# Substitutions in a minibinder against a DUF2185 domain-containing protein

The target was a DUF2185 domain-containing protein from Chryseobacterium.

Target sequence: MENLAVITTKFVLEDNSPIVSVFKDEEGDWQFFGKEKGILEEDARVIKLEEILRIDKSIGDILAIKNRSHVWREDAG

Starting binder sequence: QIQRDAVINGWGVMTLPDEMFRQPETPRQRRRRLRLEARLEAQLAARFGLSDAEIRALAHRRAKQFIRNPGYADRYMPELRADTARRRARRGQ

This is the structural model for those sequences.
């Protein structure tokens, strides 16, 4: 569902941190992380999946992954 | 042991192990989860037309994963990177 609620961090949204670590859980819920460590609860941001795709179109390449997956890369390029 | 299942357009892909989901929540994780649930509920309510029960269930599930996922990455990523390096060395022959 293209308007699906997903979780990311303020660093991805506000600081342009590249997405390098992505989780899709057993229920199909997505979470997108940059390289930042020590993520705090106040750093969490709920947005639409379509907004993630506007930030980084390469996420389109992993939309078909199975539930219960972790995808990662060393950097966005 | 975590095994890389595939490479998709430059991304490493792994199935999350069952052990990750069986670990009991620590008291510190619980306190963080409860604070996070409140934040997620507010954000979900602001952006999505969901019932109160749906918001609570989604916030709970998502908060648990948000607290757990970075710890999983920190614990297992060195092993994943080492495996990736070994595979690249074999292909570089």
């Amino acid at each position: 569902m293209e308007n699906l609620a997903v979780i990311t961090t303020k660093f991805v949204l506000e600081d342009n941190s590249p997405i390098v670590s992505v989780f899709k859980d057993e229920e199909g819920d997505w979470q997108f992380f940059g390289k930042e460590k020590g993520i705090l609860e106040e750093d969490a941001r709920v947005i639409k999946l379509e907004e993630i795709l506007r930030i980084d179109k390469s996420i389109g390449d992993i939309l078909a992954i199975k539930n219960r997956s972790h995808v990662w890369r060393e950097d966005a390029g | 042991q975590i095994q890389r299942d595939a490479v998709i357009n430059g991304w490493g892909v792994m199935t999350l192990p069952d052990e990750m989901f069986r670990q009991p929540e620590t008291p510190r994780q619980r306190r963080r989860r409860l604070r996070l649930e409140a934040r997620l509920e507010a954000q979900l309510a602001a952006r999505f037309g969901l019932s109160d029960a749906e918001i609570r269930a989604l916030a709970h599930r998502r908060a648990k994963q948000f607290i757990r996922n970075p710890g999983y990455a920190d614990r297992y990523m060195p092993e994943l990177r080492a495996d990736t390096a070994r595979r690249r060395a074999r292909r570089g022959q």

All structures and changes in binding described here are predictions from a computational model, and none was observed experimentally.

1. N9Q, in a binder loop, left predicted binding about the same as for the starting design. Asparagine and glutamine both rested against target D61, so the longer amide reached no new partner. Elsewhere, binder R81 came near the like-charged target K37. The substitution was not kept.

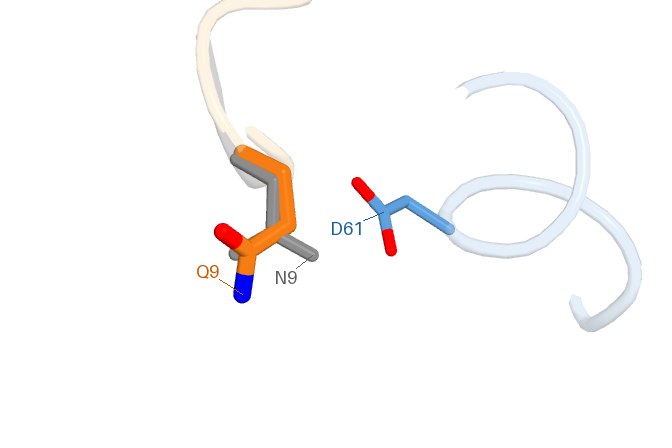
N9Q beside target D61, with the old side chain in gray, the new one in orange and target residues in blue. Only one of the repeated predictions is pictured each time, with dashes for its possible hydrogen bonds; the text goes by what most predictions agree on, which may be fewer bonds.

2. With R61H, in the binder's third helix, computed binding was essentially unchanged. Arginine had formed a salt bridge with target D29 and touched E27. Histidine stayed against E27 and hydrogen-bonded to target D25, which may have offset the lost ion pair. Neighboring contacts also shifted, with binder Y72 leaving target F23 and H70. R61 was retained.

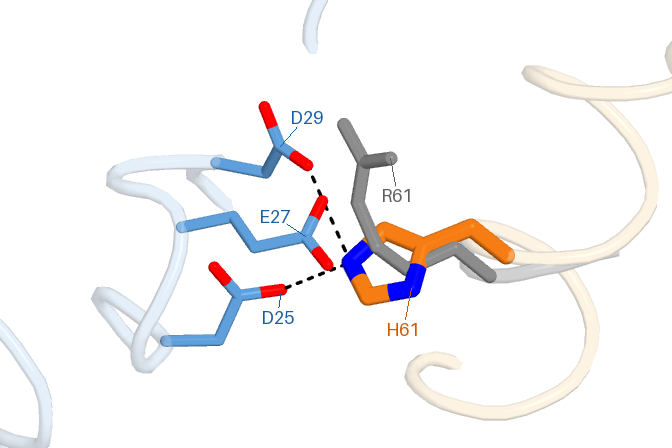
R61H with target D25, E27 and D29.

3. R81H, farther along the third helix, was expected to reduce affinity. Arginine had made a salt bridge with target E74, whereas the shorter, mostly neutral histidine only grazed that residue. Loss of reach and charge was a plausible cause, although other contacts changed too, including a lost hydrogen bond between the binder R62 backbone and target Q31. The starting design remained the best design so far.

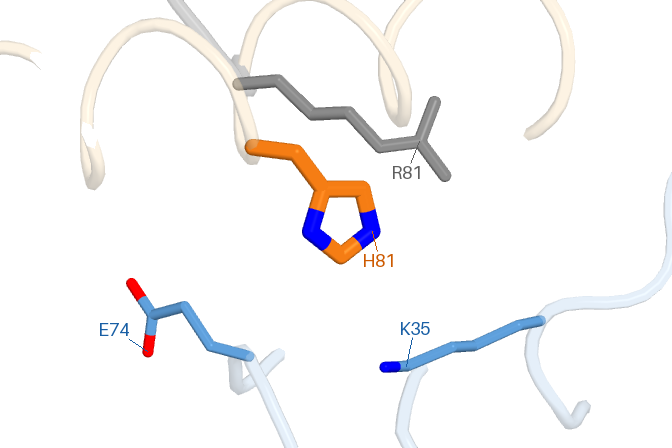
R81H with target K35 and E74, the old binder superimposed on the new pose.

4. The P70I mutant, also altered in the third helix, scored above the starting design in predicted binding. Proline had contacted target F33, and isoleucine kept that contact while extending to target I39. The larger branched side chain probably covered this hydrophobic patch better, and removing a proline may also have eased the helix. Elsewhere, binder R4 met target W72, while binder F66 lost its contact with target T9 and a backbone hydrogen bond to Q31. This mutant became the best design so far.

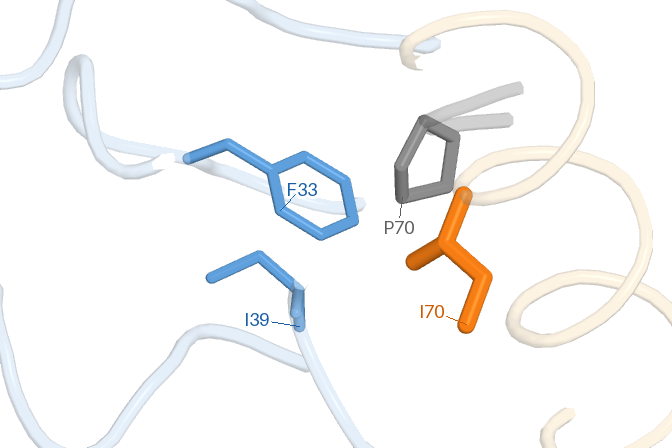
P70I with target F33 and I39.

5. Y72H, in the same helix, gave about the same computed binding as the P70I design. Tyrosine had lain against target F23 and H70. Histidine preserved both contacts and added a hydrogen bond to H70. Either ring seemed adequate here, and the added bond brought no evident gain, so Y72 stayed.

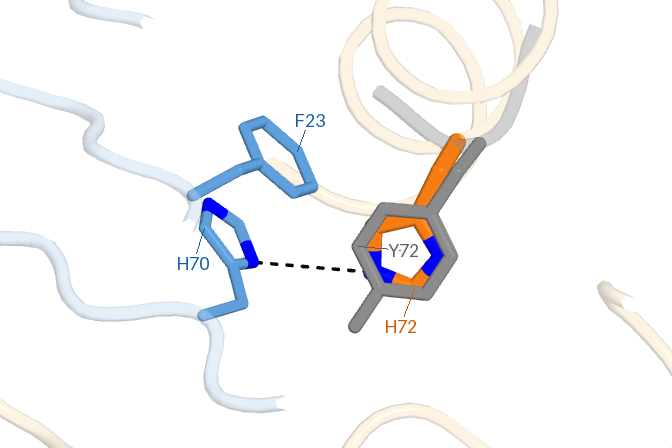
Y72H with target F23 and H70.

6. P78T, another third-helix substitution, was not expected to change affinity appreciably. Proline had no consistent contact with the target, and threonine only brushed target K37. This suggested that replacing a helical proline was of little use where the new side chain had almost nothing to engage. It was not carried forward.

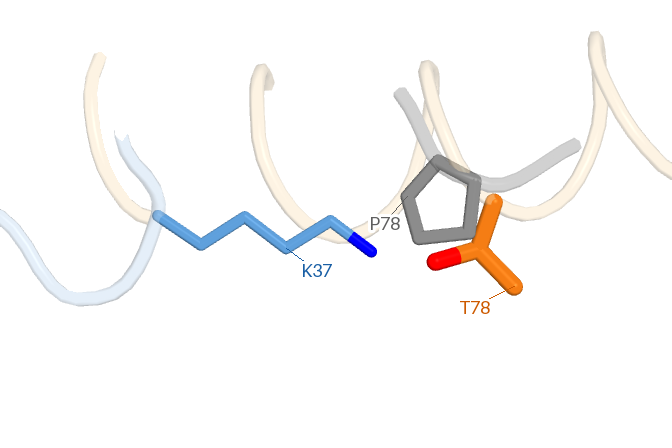
P78T near target K37.

7. Predicted binding held level with R39Q, in the binder's second helix. In the best design so far, arginine leaned on target E42 without forming a salt bridge, and glutamine made the same kind of contact. The positive charge therefore appeared dispensable despite the acidic neighbor. R39 was left in place.

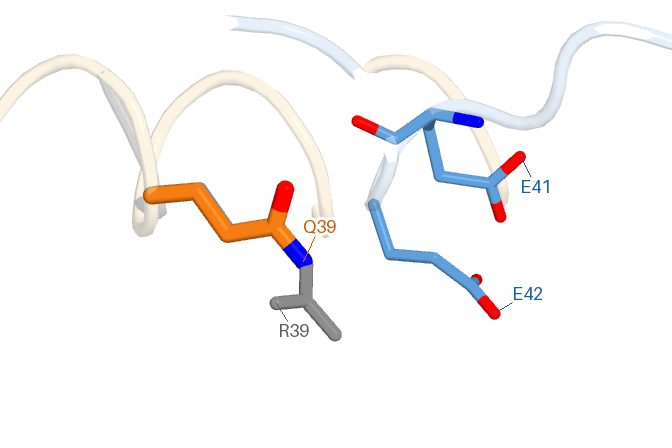
R39Q with target E41 and E42.

8. Computed binding went up with M14R, in the binder's second strand. Methionine had contributed a backbone-to-backbone hydrogen bond with target H70. Arginine preserved this strand pairing and also laid its side chain against target W72. A guanidinium group can interact favorably with an indole ring, so a cation–π interaction was one possible explanation. The design with P70I and M14R became the best design so far.

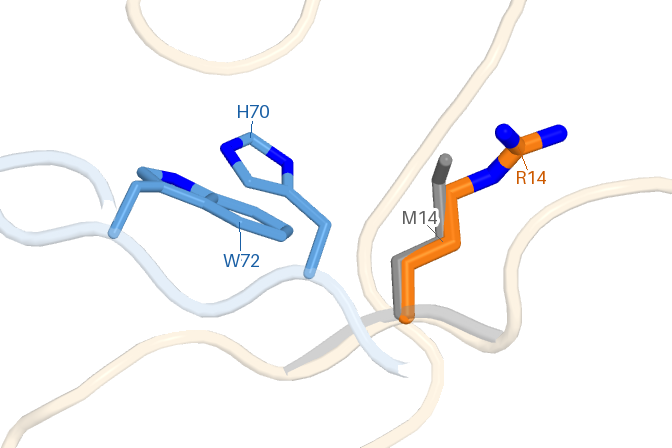
M14R with target H70 and W72.

9. The V13I mutant, changed at the adjacent strand position, was expected to bind about as well as the best design so far. Valine had touched target V71, and isoleucine reached target I65 and S69 as well. Binder I8 also met I65. There was evidently room for an extra carbon, but the added contacts did not translate into a gain, and V13 was kept.

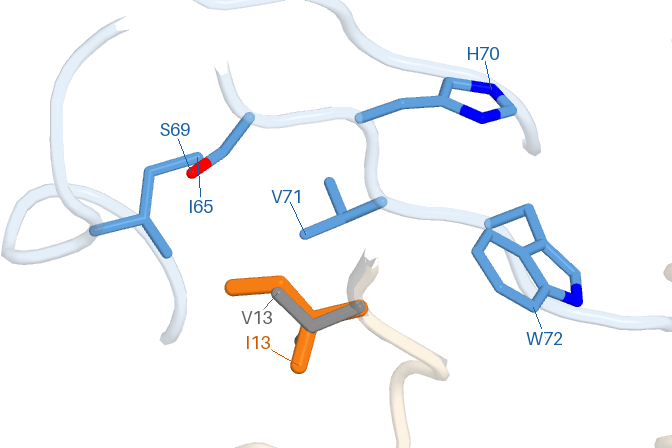
V13I with target I65, S69, H70, V71 and W72.

10. R35E, in the second helix, made little difference to predicted binding. Arginine had formed a salt bridge with target E41. Glutamate still touched E41 but placed a negative charge near both E41 and E42, while binder R39 moved into contact with E41. That nearby arginine may have softened the repulsion, though the contacts did not fully explain why a charge reversal was tolerated. It was not adopted.

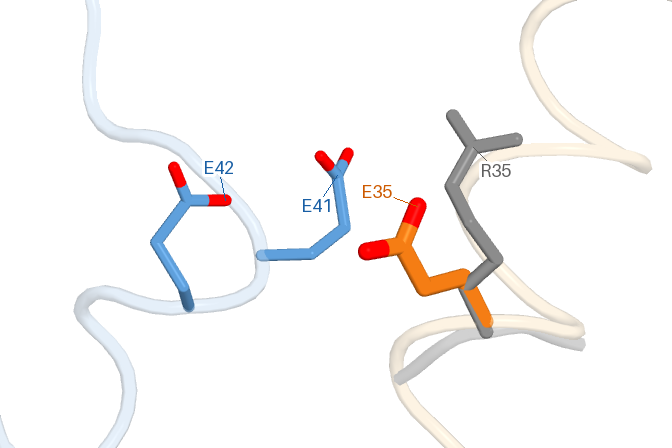
R35E with target E41 and E42.

11. For F21W, in the binder's first helix, computed binding neither rose nor fell appreciably. Phenylalanine had sat against target E26 and R68, whereas the bulkier tryptophan contacted target D25 instead. A hydrogen bond from binder Q65 to target D29 disappeared, as did a salt bridge from binder R68 to target E26. This polar surface apparently had no preference between the rings, and F21 remained.

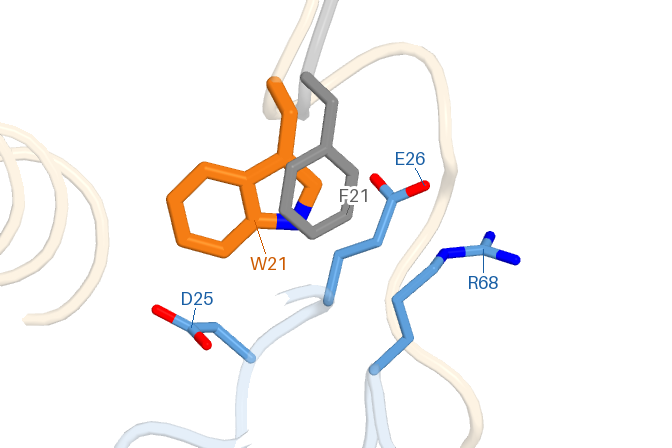
F21W with target D25, E26 and R68.

12. D18E, also in the first helix, scored level with the best design so far in predicted binding. Aspartate had formed a salt bridge with target R68, but glutamate, despite its identical charge, made only a glancing contact. Binder F21 and binder R68 also lost their contacts with target E26. These interactions seemed to contribute little overall, and D18 was retained.

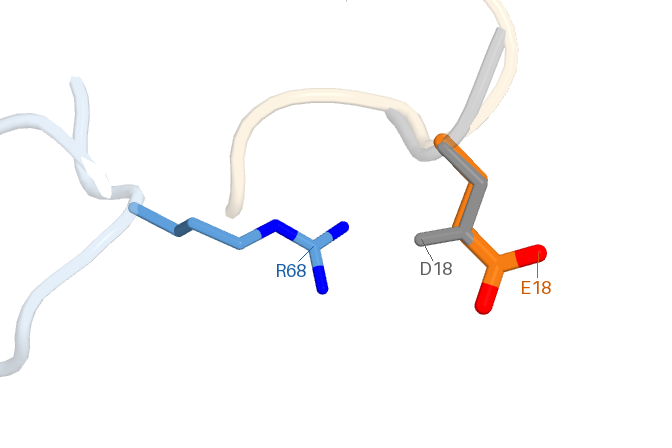
D18E with target R68.

13. Affinity was expected to stay about the same with D74A, in the third helix. Aspartate had hydrogen-bonded to the backbone of target G38, while alanine had no lasting target contact. Binder R61 also lost its salt bridge to target D29, and binder R32 its hydrogen bond to the target I39 backbone. The contacts did not explain why these losses had so little effect. The mutant was set aside.

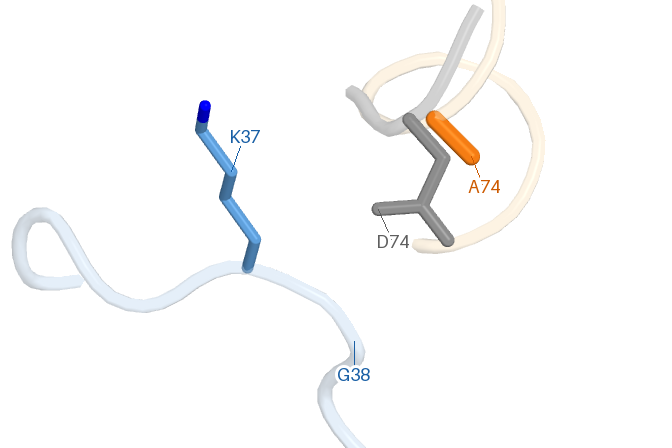
D74A near target K37 and G38.

14. R32M, in the second helix, produced no clear change in computed binding. Arginine had made a salt bridge with target E41 and a hydrogen bond to the backbone of target I39. Methionine could make neither, but still lay against E41. As at positions 35 and 39, the charge seemed unnecessary, perhaps because water competes well for such surface groups. R32 stayed.

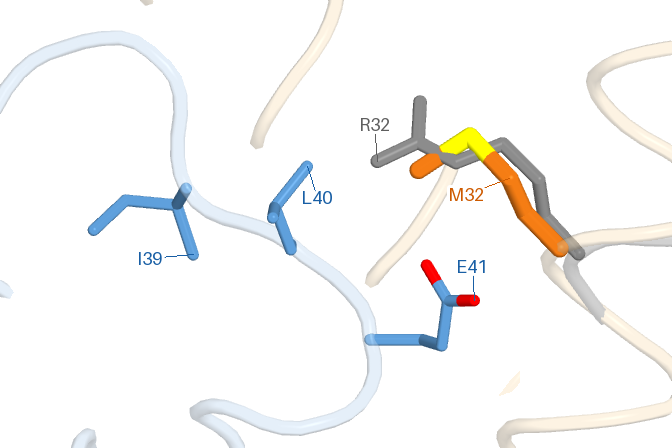
R32M with target I39, L40 and E41.

15. The F66Y mutant, altered in the third helix, was predicted to be a comparable binder to the best design so far. Both rings nestled among target I7, Q31, F33, I39 and A44. Tyrosine gained a hydrogen bond to the backbone of target L40, but the bond from the binder backbone to Q31 was lost. The shared ring probably mattered more than this exchange, and F66 was kept.

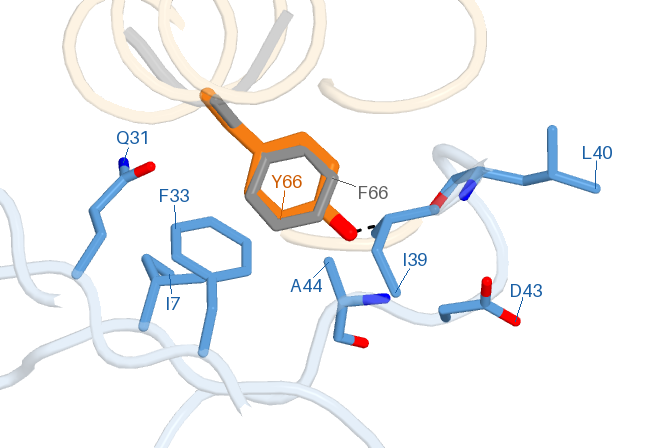
F66Y with target I7, Q31, F33, I39, L40, D43 and A44.

16. D74N, in the third helix, likewise left predicted binding where it was. The aspartate's hydrogen bond to the target G38 backbone gave way to a faint contact. Elsewhere, binder Q65 and N69 gained hydrogen bonds to target E27 and D25, respectively, while binder L16 moved off target H70. Together with D74A, this suggested that the bond to G38 was not essential. The substitution was not kept.

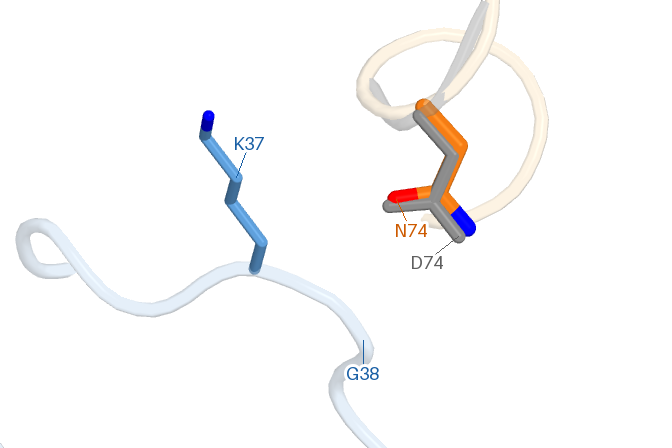
D74N near target K37 and G38.

The best design overall carried P70I and M14R. It was expected to be a stronger binder than the starting design, and its interface was predicted with confidence.

Final binder sequence: QIQRDAVINGWGVRTLPDEMFRQPETPRQRRRRLRLEARLEAQLAARFGLSDAEIRALAHRRAKQFIRNIGYADRYMPELRADTARRRARRGQ

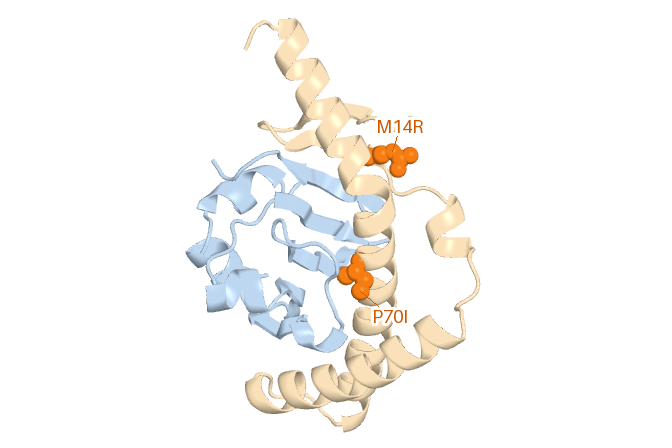
The final complex, with the target in pale blue, the binder in pale orange and the side chains changed from the start as orange spheres.

The predictions favored a binder that paired a strand with the target and covered its hydrophobic and aromatic surfaces. The backbones of binder G12, R14 and L16 bonded to target W72, H70 and R68, respectively. Binder W11 sat among target I19, V20, V22, I59, I62 and V71, and L16 covered target F23. W11, G12 and L16 were never varied, so their importance was inferred from contacts alone. The computed gains came from isoleucine at binder position 70, spanning target F33 and I39, and arginine at position 14, against target W72. Either aromatic residue tried at positions 66 and 72 sufficed, as did valine or isoleucine at 13.

The predictions argued against histidine in place of binder R81, although the salt bridge from R81 to target E74 was not a steady feature of the final model. Charges at binder positions 32, 35, 39, 61 and 74 could each be changed with little computed effect, and new hydrogen bonds at 61, 66 and 72 brought no net benefit. The model favored keeping the strand pairing and extending side chains onto the target's F33–I39 patch and W72 ring over adjusting the surrounding polar contacts.